Q: What is the starting design, and how does it sit?

A: It is a nanobody directed at an XRE family transcriptional regulator from Muribaculaceae.

Target: MDICDRINAIIQHENMNVSSFARHIGVGDQTVRGVVVMRRNKPGYDFLLKVVRAFDWLDTDWLITGEGNMVRSLKQQPDAAPVTDQVDALLTIIREKDERIEQLIRENTLLRHNP

Starting nanobody: QVQLQESGGGLVQPGGSLRLSCAASGSFSDSNDMGWYRQVPGKERELVATITSSGSTNFADSARGRFTISRGNAKNTVYLQMNNLKPEDTAVYYCWSYNRRSNDDDTWGQGTQVTVSS

The two are predicted to dock like this:
């Protein structure tokens, strides 16, 4: 089950269609279709941020990794940072690491072509 | 089949407040999602706030912390409380609803003008 399958599972869990899901998370229908219908576009950071902000029951670790349960456990630790803050922090880290990986790939490619 | 009627728009000074209302009639069910989008001329409609039939809410970043959304007791009415209004909030505000028991996608109201100017 890839991330596109997991997003479709959220849509099914809410008994939504593509249009209602797009309206609720604040994206265009074509963006959602590209991810869940056509499956040619993997969701980016901005898309994932909108999804996790739109469904307070959603376990962010499940969405990102596919491990665990789609619905967040009710037994959250009382001292944990607010869910929104934790989500924002994690998504920011993911974006930064993706950018760093792309930078390293580009540098590696240049070194191979300029011996 | 579903008809949406917005009210509560108008002219207000910066820092002021408005409360928008949207009443649904026709084939409306309490399992409908509802919300508000807005449109500035020359731009696409953008999310302001939504509330699902299960009570989950979402807001645009520009609205978060200033606006609240709620449903009436009968669940056929949605309210948008807009506080600390700014000139950039000037737009036509559209009520939106989705009926999960219908083949129709979205229903949109005709819009209500909100103008924030001194």
């Amino acid at each position: 089950m890839d991330i596109c399958d997991r997003i479709n599972a959220i849509i099914q869990h809410e008994n939504m269609n593509v249009s209602s899901f797009a309206r609720h998370i604040g994206v265009g229908d074509q963006t959602v279709r590209g991810v869940v219908v056509m499956r040619r576009n993997k969701p980016g950071y901005d898309f994932l941020l909108k999804v996790v902000r739109a469904f307070d029951w959603l376990d962010t670790d499940w969405l990102i990794t596919g491990e665990g349960n789609m619905v967040r456990s009710l037994k959250q630790q009382p001292d944990a940072a607010p869910v929104t803050d934790q989500v924002d922090a994690l998504l920011t880290i993911i974006r930064e690491k993706d950018e760093r990986i792309e930078q390293l790939i580009r540098e590696n490619t240049l070194l191979r072509h300029n011996p | 089949q579903v008809q949406l009627q917005e009210s509560g728009g108008g002219l207000v000074q910066p820092g002021g407040s408005l409360r928008l209302s949207c009443a649904a009639s026709g084939s409306f069910s309490d399992s409908n999602d509802m919300g508000w989008y807005r449109q500035v001329p020359g731009k696409e409609r953008e999310l302001v706030a939504t509330i699902t039939s299960s009570g989950s809410t979402n807001f645009a970043d520009s609205a978060r912390g200033r606006f609240t959304i709620s449903r009436g007791n009968a669940k056929n009415t949605v309210y948008l409380q807009m506080n600390n209004l700014k000139p950039e909030d000037t737009a036509v505000y559209y009520c939106w609803s989705y009926n999960r028991r219908s083949n129709d996608d979205d229903t949109w109201g005709q819009g209500t003008q909100v103008t924030v100017s001194s």

Numbering is sequential along each chain, with no antibody scheme. All structures and outcomes here are computed, so experiments might tell a different story.

The nanobody's Y37, W96, D106 and W108 gather around target R23. CDR2 covers target H24, CDR3 reaches target E14 through S20, and framework D61 forms a salt bridge with target R53. Each mutant is compared with the baseline, the best design so far.

Q: What does T52L/N58Y/D106W do? T52 rests against target M16 and H24, N58 touches A54 and hydrogen-bonds to the H24 backbone, and D106 pairs with R23.

A: The result is a large predicted loss, with no reliable pose. Three bulkier side chains may crowd the interface while sacrificing polar bonds.

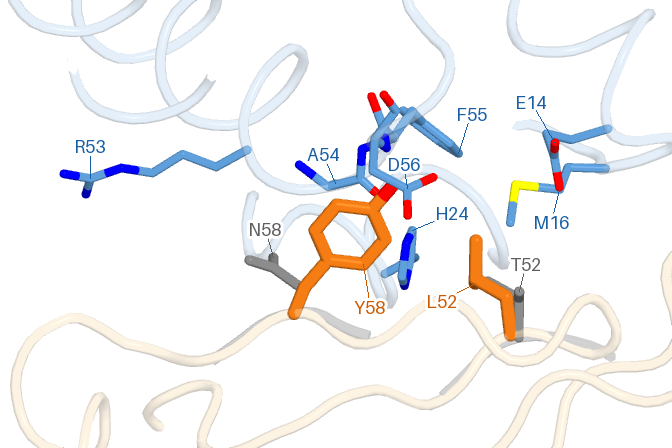
N58Y and T52L overlaid on the baseline pose near target M16, H24 and A54, with old side chains gray, new ones orange and target residues blue. These views use one predicted model apiece and draw its polar contacts as dashes; the text counts only contacts that most of the models share.

Q: And D33M/T50A? D33 grazes target M16 and S20, while T50 hydrogen-bonds to H24 and its backbone.

A: Predicted binding is essentially unchanged, so the baseline stays. M33 lies against target M16, S20 and H24, and A50 still touches H24. The pose shifts: binder S56 gains hydrogen bonds to target D56 and W57, and R100 loses its bond to E14. The new contacts may offset the lost ones.

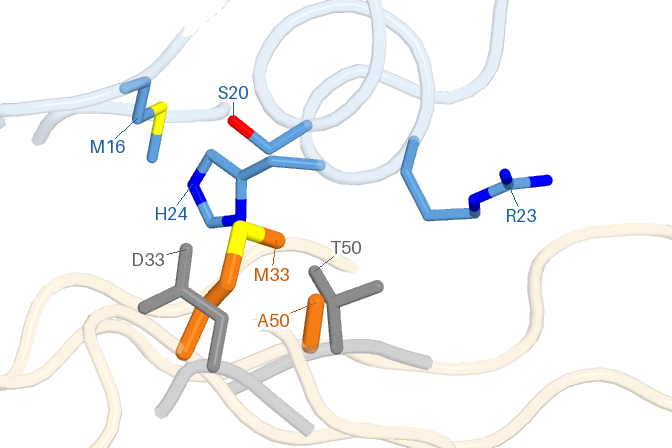
D33M and T50A beside target M16, S20 and H24.

Q: T50K/R100L also replaces that H24 partner, along with an arginine that touches target N15 and M16 and bonds to the E14 backbone. How does it fare?

A: The calculation strongly disfavors it and finds no dependable pose. Lysine may be too long beside target H24, and a leucine side chain cannot hydrogen-bond.

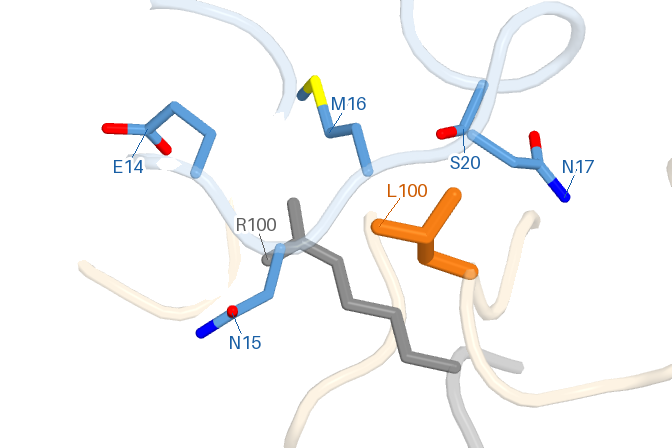
R100L overlaid on the baseline pose near target E14, N15 and M16.

Q: What about D33R/T50Y/T52R, at three positions facing target M16, S20 and H24?

A: It is predicted to diminish binding sharply, and its placement is uncertain. Three large side chains probably overfill this patch.

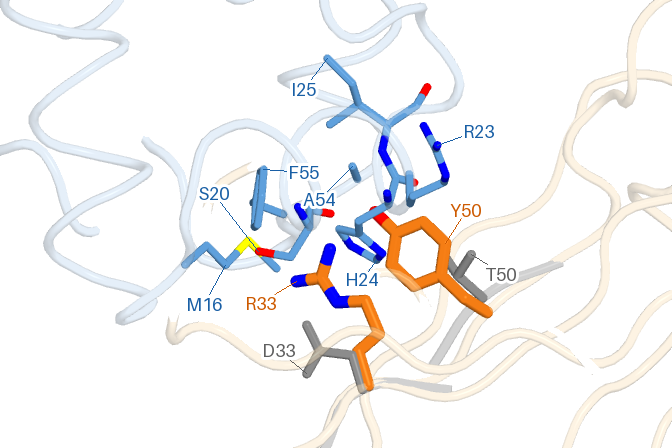
T50Y and D33R overlaid on the baseline pose near target M16, S20 and H24.

Q: In S56G/R100Y/S102N, S56 brushes target H24, A54, D56 and W57, R100 bonds to the E14 backbone, and S102 has no lasting contact. What happens?

A: A large predicted loss follows, without a trustworthy pose. Glycine may loosen CDR2, or tyrosine may fit poorly against the target's N15 loop.

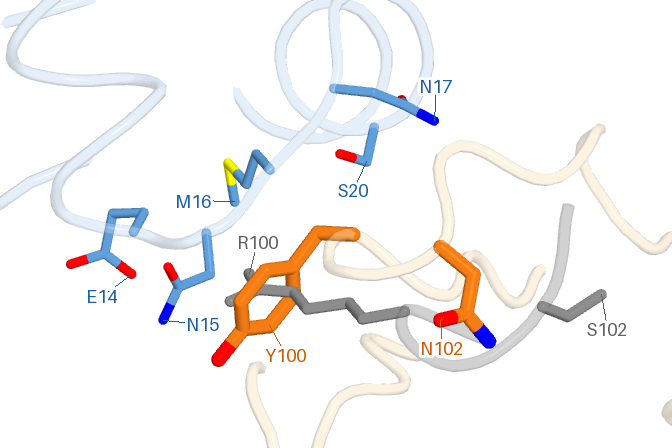
R100Y and S102N overlaid on the baseline pose near target E14, N15 and M16.

Q: What comes of T52S/N99D? T52 contacts target M16 and H24, and N99 has no regular partner.

A: This is a predicted gain, and it becomes the baseline. S52 hydrogen-bonds to target E14, while D99 also lacks a steady contact. Shedding a methyl group may let CDR2 settle toward E14, though an indirect effect of D99 is possible.

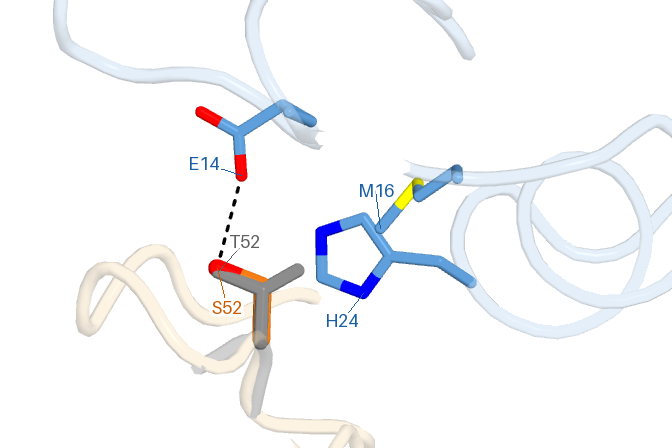
T52S near target E14, M16 and H24, with the old binder overlaid on the new pose.

Q: How about S54N/S56T/N58D? S54 now bonds to target E14, S56 to W57 while touching F55, and N58 to the H24 backbone.

A: Modelled binding suffers a steep loss, and no clear pose emerges. These modest replacements may together upset a close-fitting set of hydrogen bonds. Aspartate, for instance, lacks asparagine's side-chain donor.

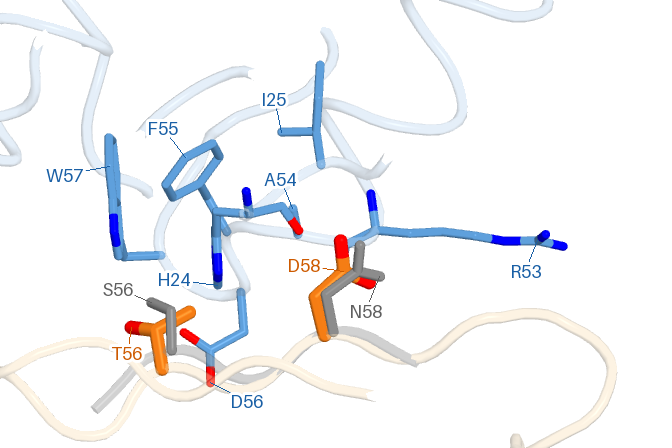
N58D and S56T overlaid on the baseline pose near target H24, F55 and W57.

Q: Consider I51L/Y98D/R100K. I51 skims target H24, Y98 bonds to N17 and leans on S20, and R100 bonds to the E14 and N15 backbones.

A: The calculation favors it, and all three replacements carry forward. L51 has no steady contact, D98 touches target S20, and K100 keeps the N15 bond. Fewer contacts do not explain the gain, although an acid at 98 may suit the nearby target R23.

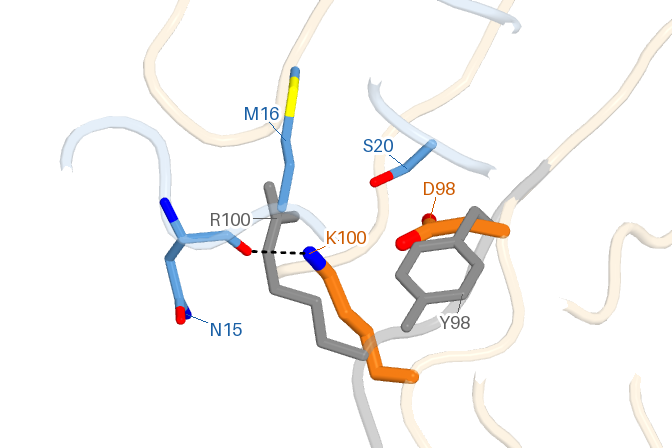
R100K and Y98D near target N15, M16 and S20, with the old binder overlaid on the new pose.

Q: And S52T/D98Q/D104H? S52 bonds to target E14, D98 touches S20, and D104 only grazes N17, V18, S19 and R33.

A: It is predicted to diminish binding. T52 returns to target M16 and H24 without the E14 bond, Q98 bonds to S19, and H104 has no stable contact. K100 switches from the N15 backbone to that of E14. The restored methyl or the loss of two acids could be responsible.

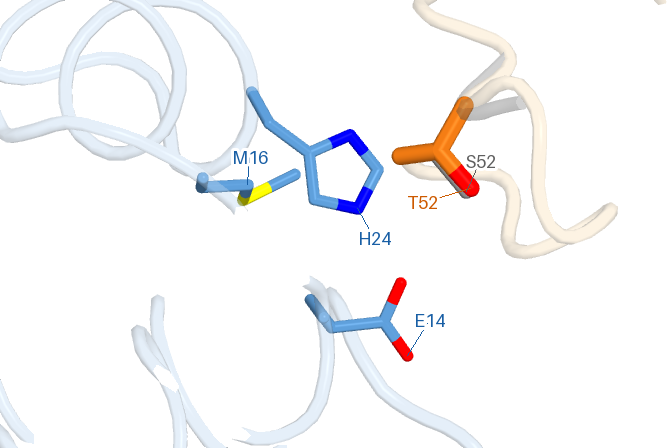
S52T near target E14, M16 and H24, with the old binder overlaid on the new pose.

Q: What of S56R/D106S? Here S56 lightly touches target E14, H24 and A54 through W57, while D106 bonds to S19 and pairs with R23.

A: It is heavily disfavored by the calculation. R56 forms salt bridges with target E14 and D56, and S106 merely touches R23. Binder D33 gains a bond to S20, but S52 and S54 lose theirs to E14, and T50 its bond to the H24 backbone. Arginine may displace the small CDR2 side chains, while serine offers R23 little.

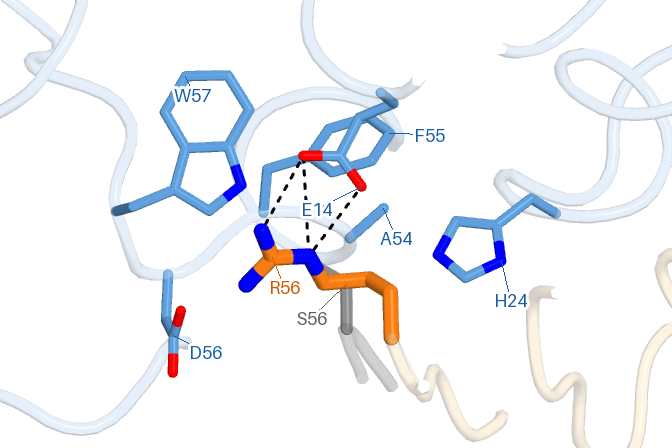
S56R among target E14, D56 and W57.

Q: D33S/S52K/D104T changes a partner of target E14 and two acids that lightly touch the M16 to S20 stretch. What is the outcome?

A: The predicted loss is large, and the pose is unresolved. Lysine could in principle pair with target E14, but position 52 seems short of room. The other replacements may contribute.

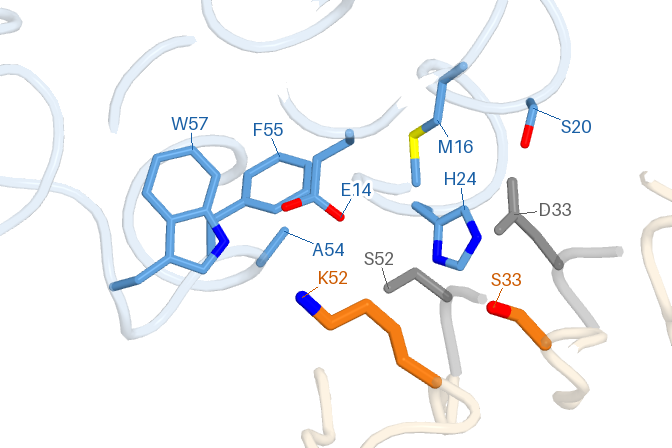
S52K and D33S near target E14, M16, S20 and H24.

Q: What about S52A/S54T/D106L? Both serines bond to target E14, and D106 engages S19 and R23.

A: It is predicted to boost binding and becomes the baseline. A52 makes only light contact, T54 both bonds to and rests on target E14, and S56 gains an E14 bond. L106 lies against target R23, joined by L47 and T50, as Y37 lets go and L47 leaves G26. D98 now forms a salt bridge with R23. Plausibly, leucine covers the arginine's hydrocarbon stem while D98 meets its charge.

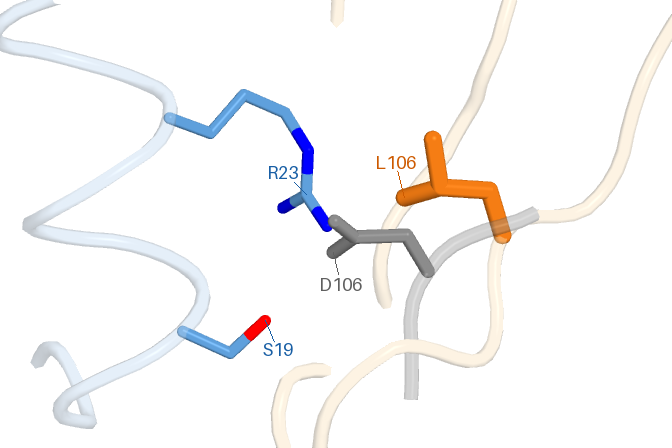
D106L beside target S19 and R23.

Q: How does S56L/D98N fare, given S56's bonds to target E14 and W57 and D98's salt bridge with R23?

A: The calculation disfavors it by a wide margin and yields no credible pose. Leucine removes a hydroxyl and asparagine a charge, so both sets of polar contacts probably suffer.

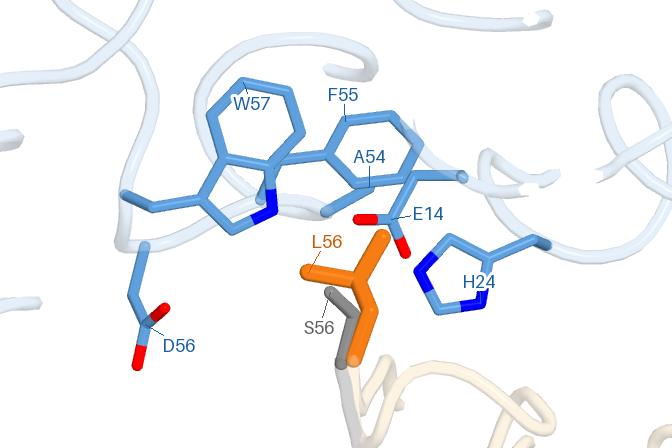
S56L overlaid on the baseline pose near target E14, F55 and W57.

Q: And T54S/D98Y/L106D, which restores starting residues at one contact with target E14 and two with R23?

A: That gives a predicted loss. S54 keeps the E14 bond, Y98 bonds to target N17, and D106 takes over the salt bridge. Y37 returns to R23, while L47 and T50 leave it and S56 leaves F55. This arrangement around R23 seems less suitable, though T54's missing methyl may also matter.

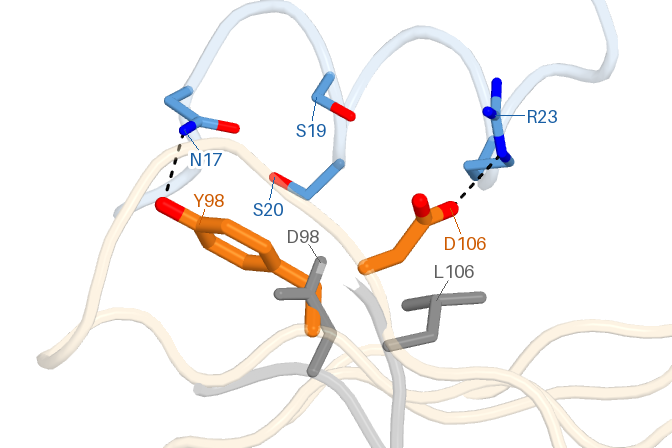
D98Y and L106D near target N17, S20 and R23.

Q: What does T57G/N58Y do? T57 brushes target H24, R53 and A54, and N58 touches H24 and A54 while bonding to the H24 backbone.

A: Binding is predicted to diminish greatly, with no convincing pose. Both mutants containing N58Y fare this way, suggesting that the ring fits badly, though neither isolates it.

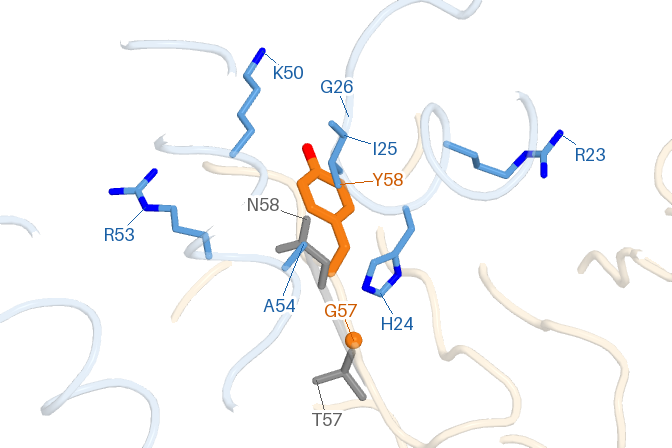
N58Y and T57G overlaid on the baseline pose near target H24, R53 and A54.

Q: What about T54S/D98H/L106D, again changing residues that meet target E14 and R23?

A: The calculation disfavors it, so the baseline stands. H98 bonds to target N17 and touches S20 as tyrosine does, S54 bonds to E14, and D106 pairs with R23. The same L47, T50 and S56 contacts disappear, suggesting that an N17 bond from either ring cannot make up for them.

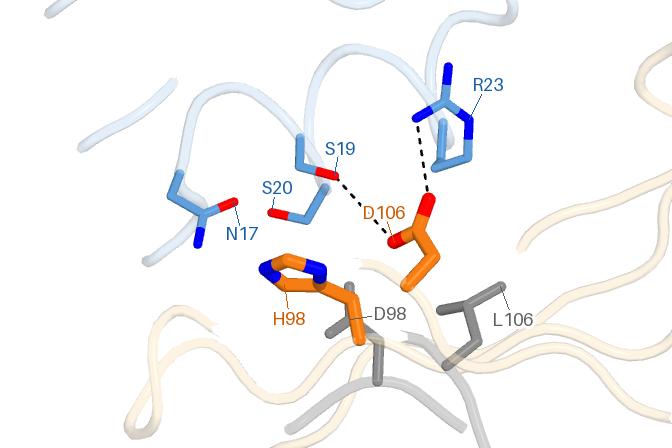
D98H and L106D near target N17, S20 and R23.

Q: Which design is best overall?

A: The one carrying I51L/T52A/S54T/Y98D/N99D/R100K/D106L, with a large predicted gain over the start and a confidently modelled interface.

Final nanobody: QVQLQESGGGLVQPGGSLRLSCAASGSFSDSNDMGWYRQVPGKERELVATLASTGSTNFADSARGRFTISRGNAKNTVYLQMNNLKPEDTAVYYCWSDDKRSNDDLTWGQGTQVTVSS

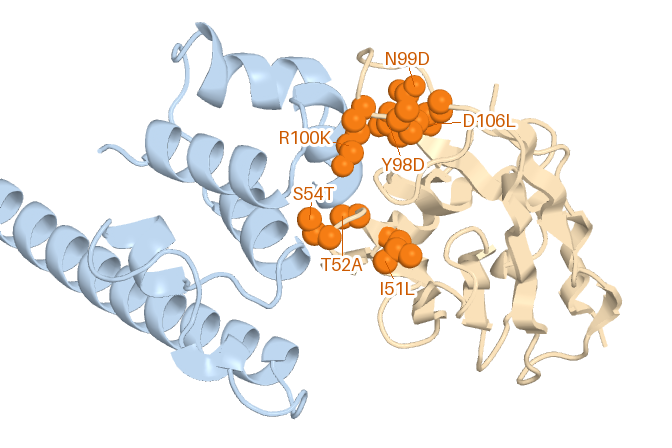
The final complex, with the target pale blue, the binder pale orange and side chains that differ from the start as orange spheres.

Q: What does this target want from a binder?

A: The predictions favor surrounding target R23 with nonpolar surface from binder L47, T50, W96 and L106, with an acid at 98 for its charge. They favor small hydroxyl side chains at 54 and 56 for target E14 and W57, alanine or serine at 52, and asparagine at 58 for the H24 backbone. Binder K100 bonds to the target's N15 loop, D104 to S19, and D61 pairs with R53.

They disfavor bulky side chains at 50, 52, 56 and 58, even when these promise salt bridges, along with leucine or tyrosine at 100 and losing the acid at 98. Every mutant combines replacements, so each single-position preference remains an inference.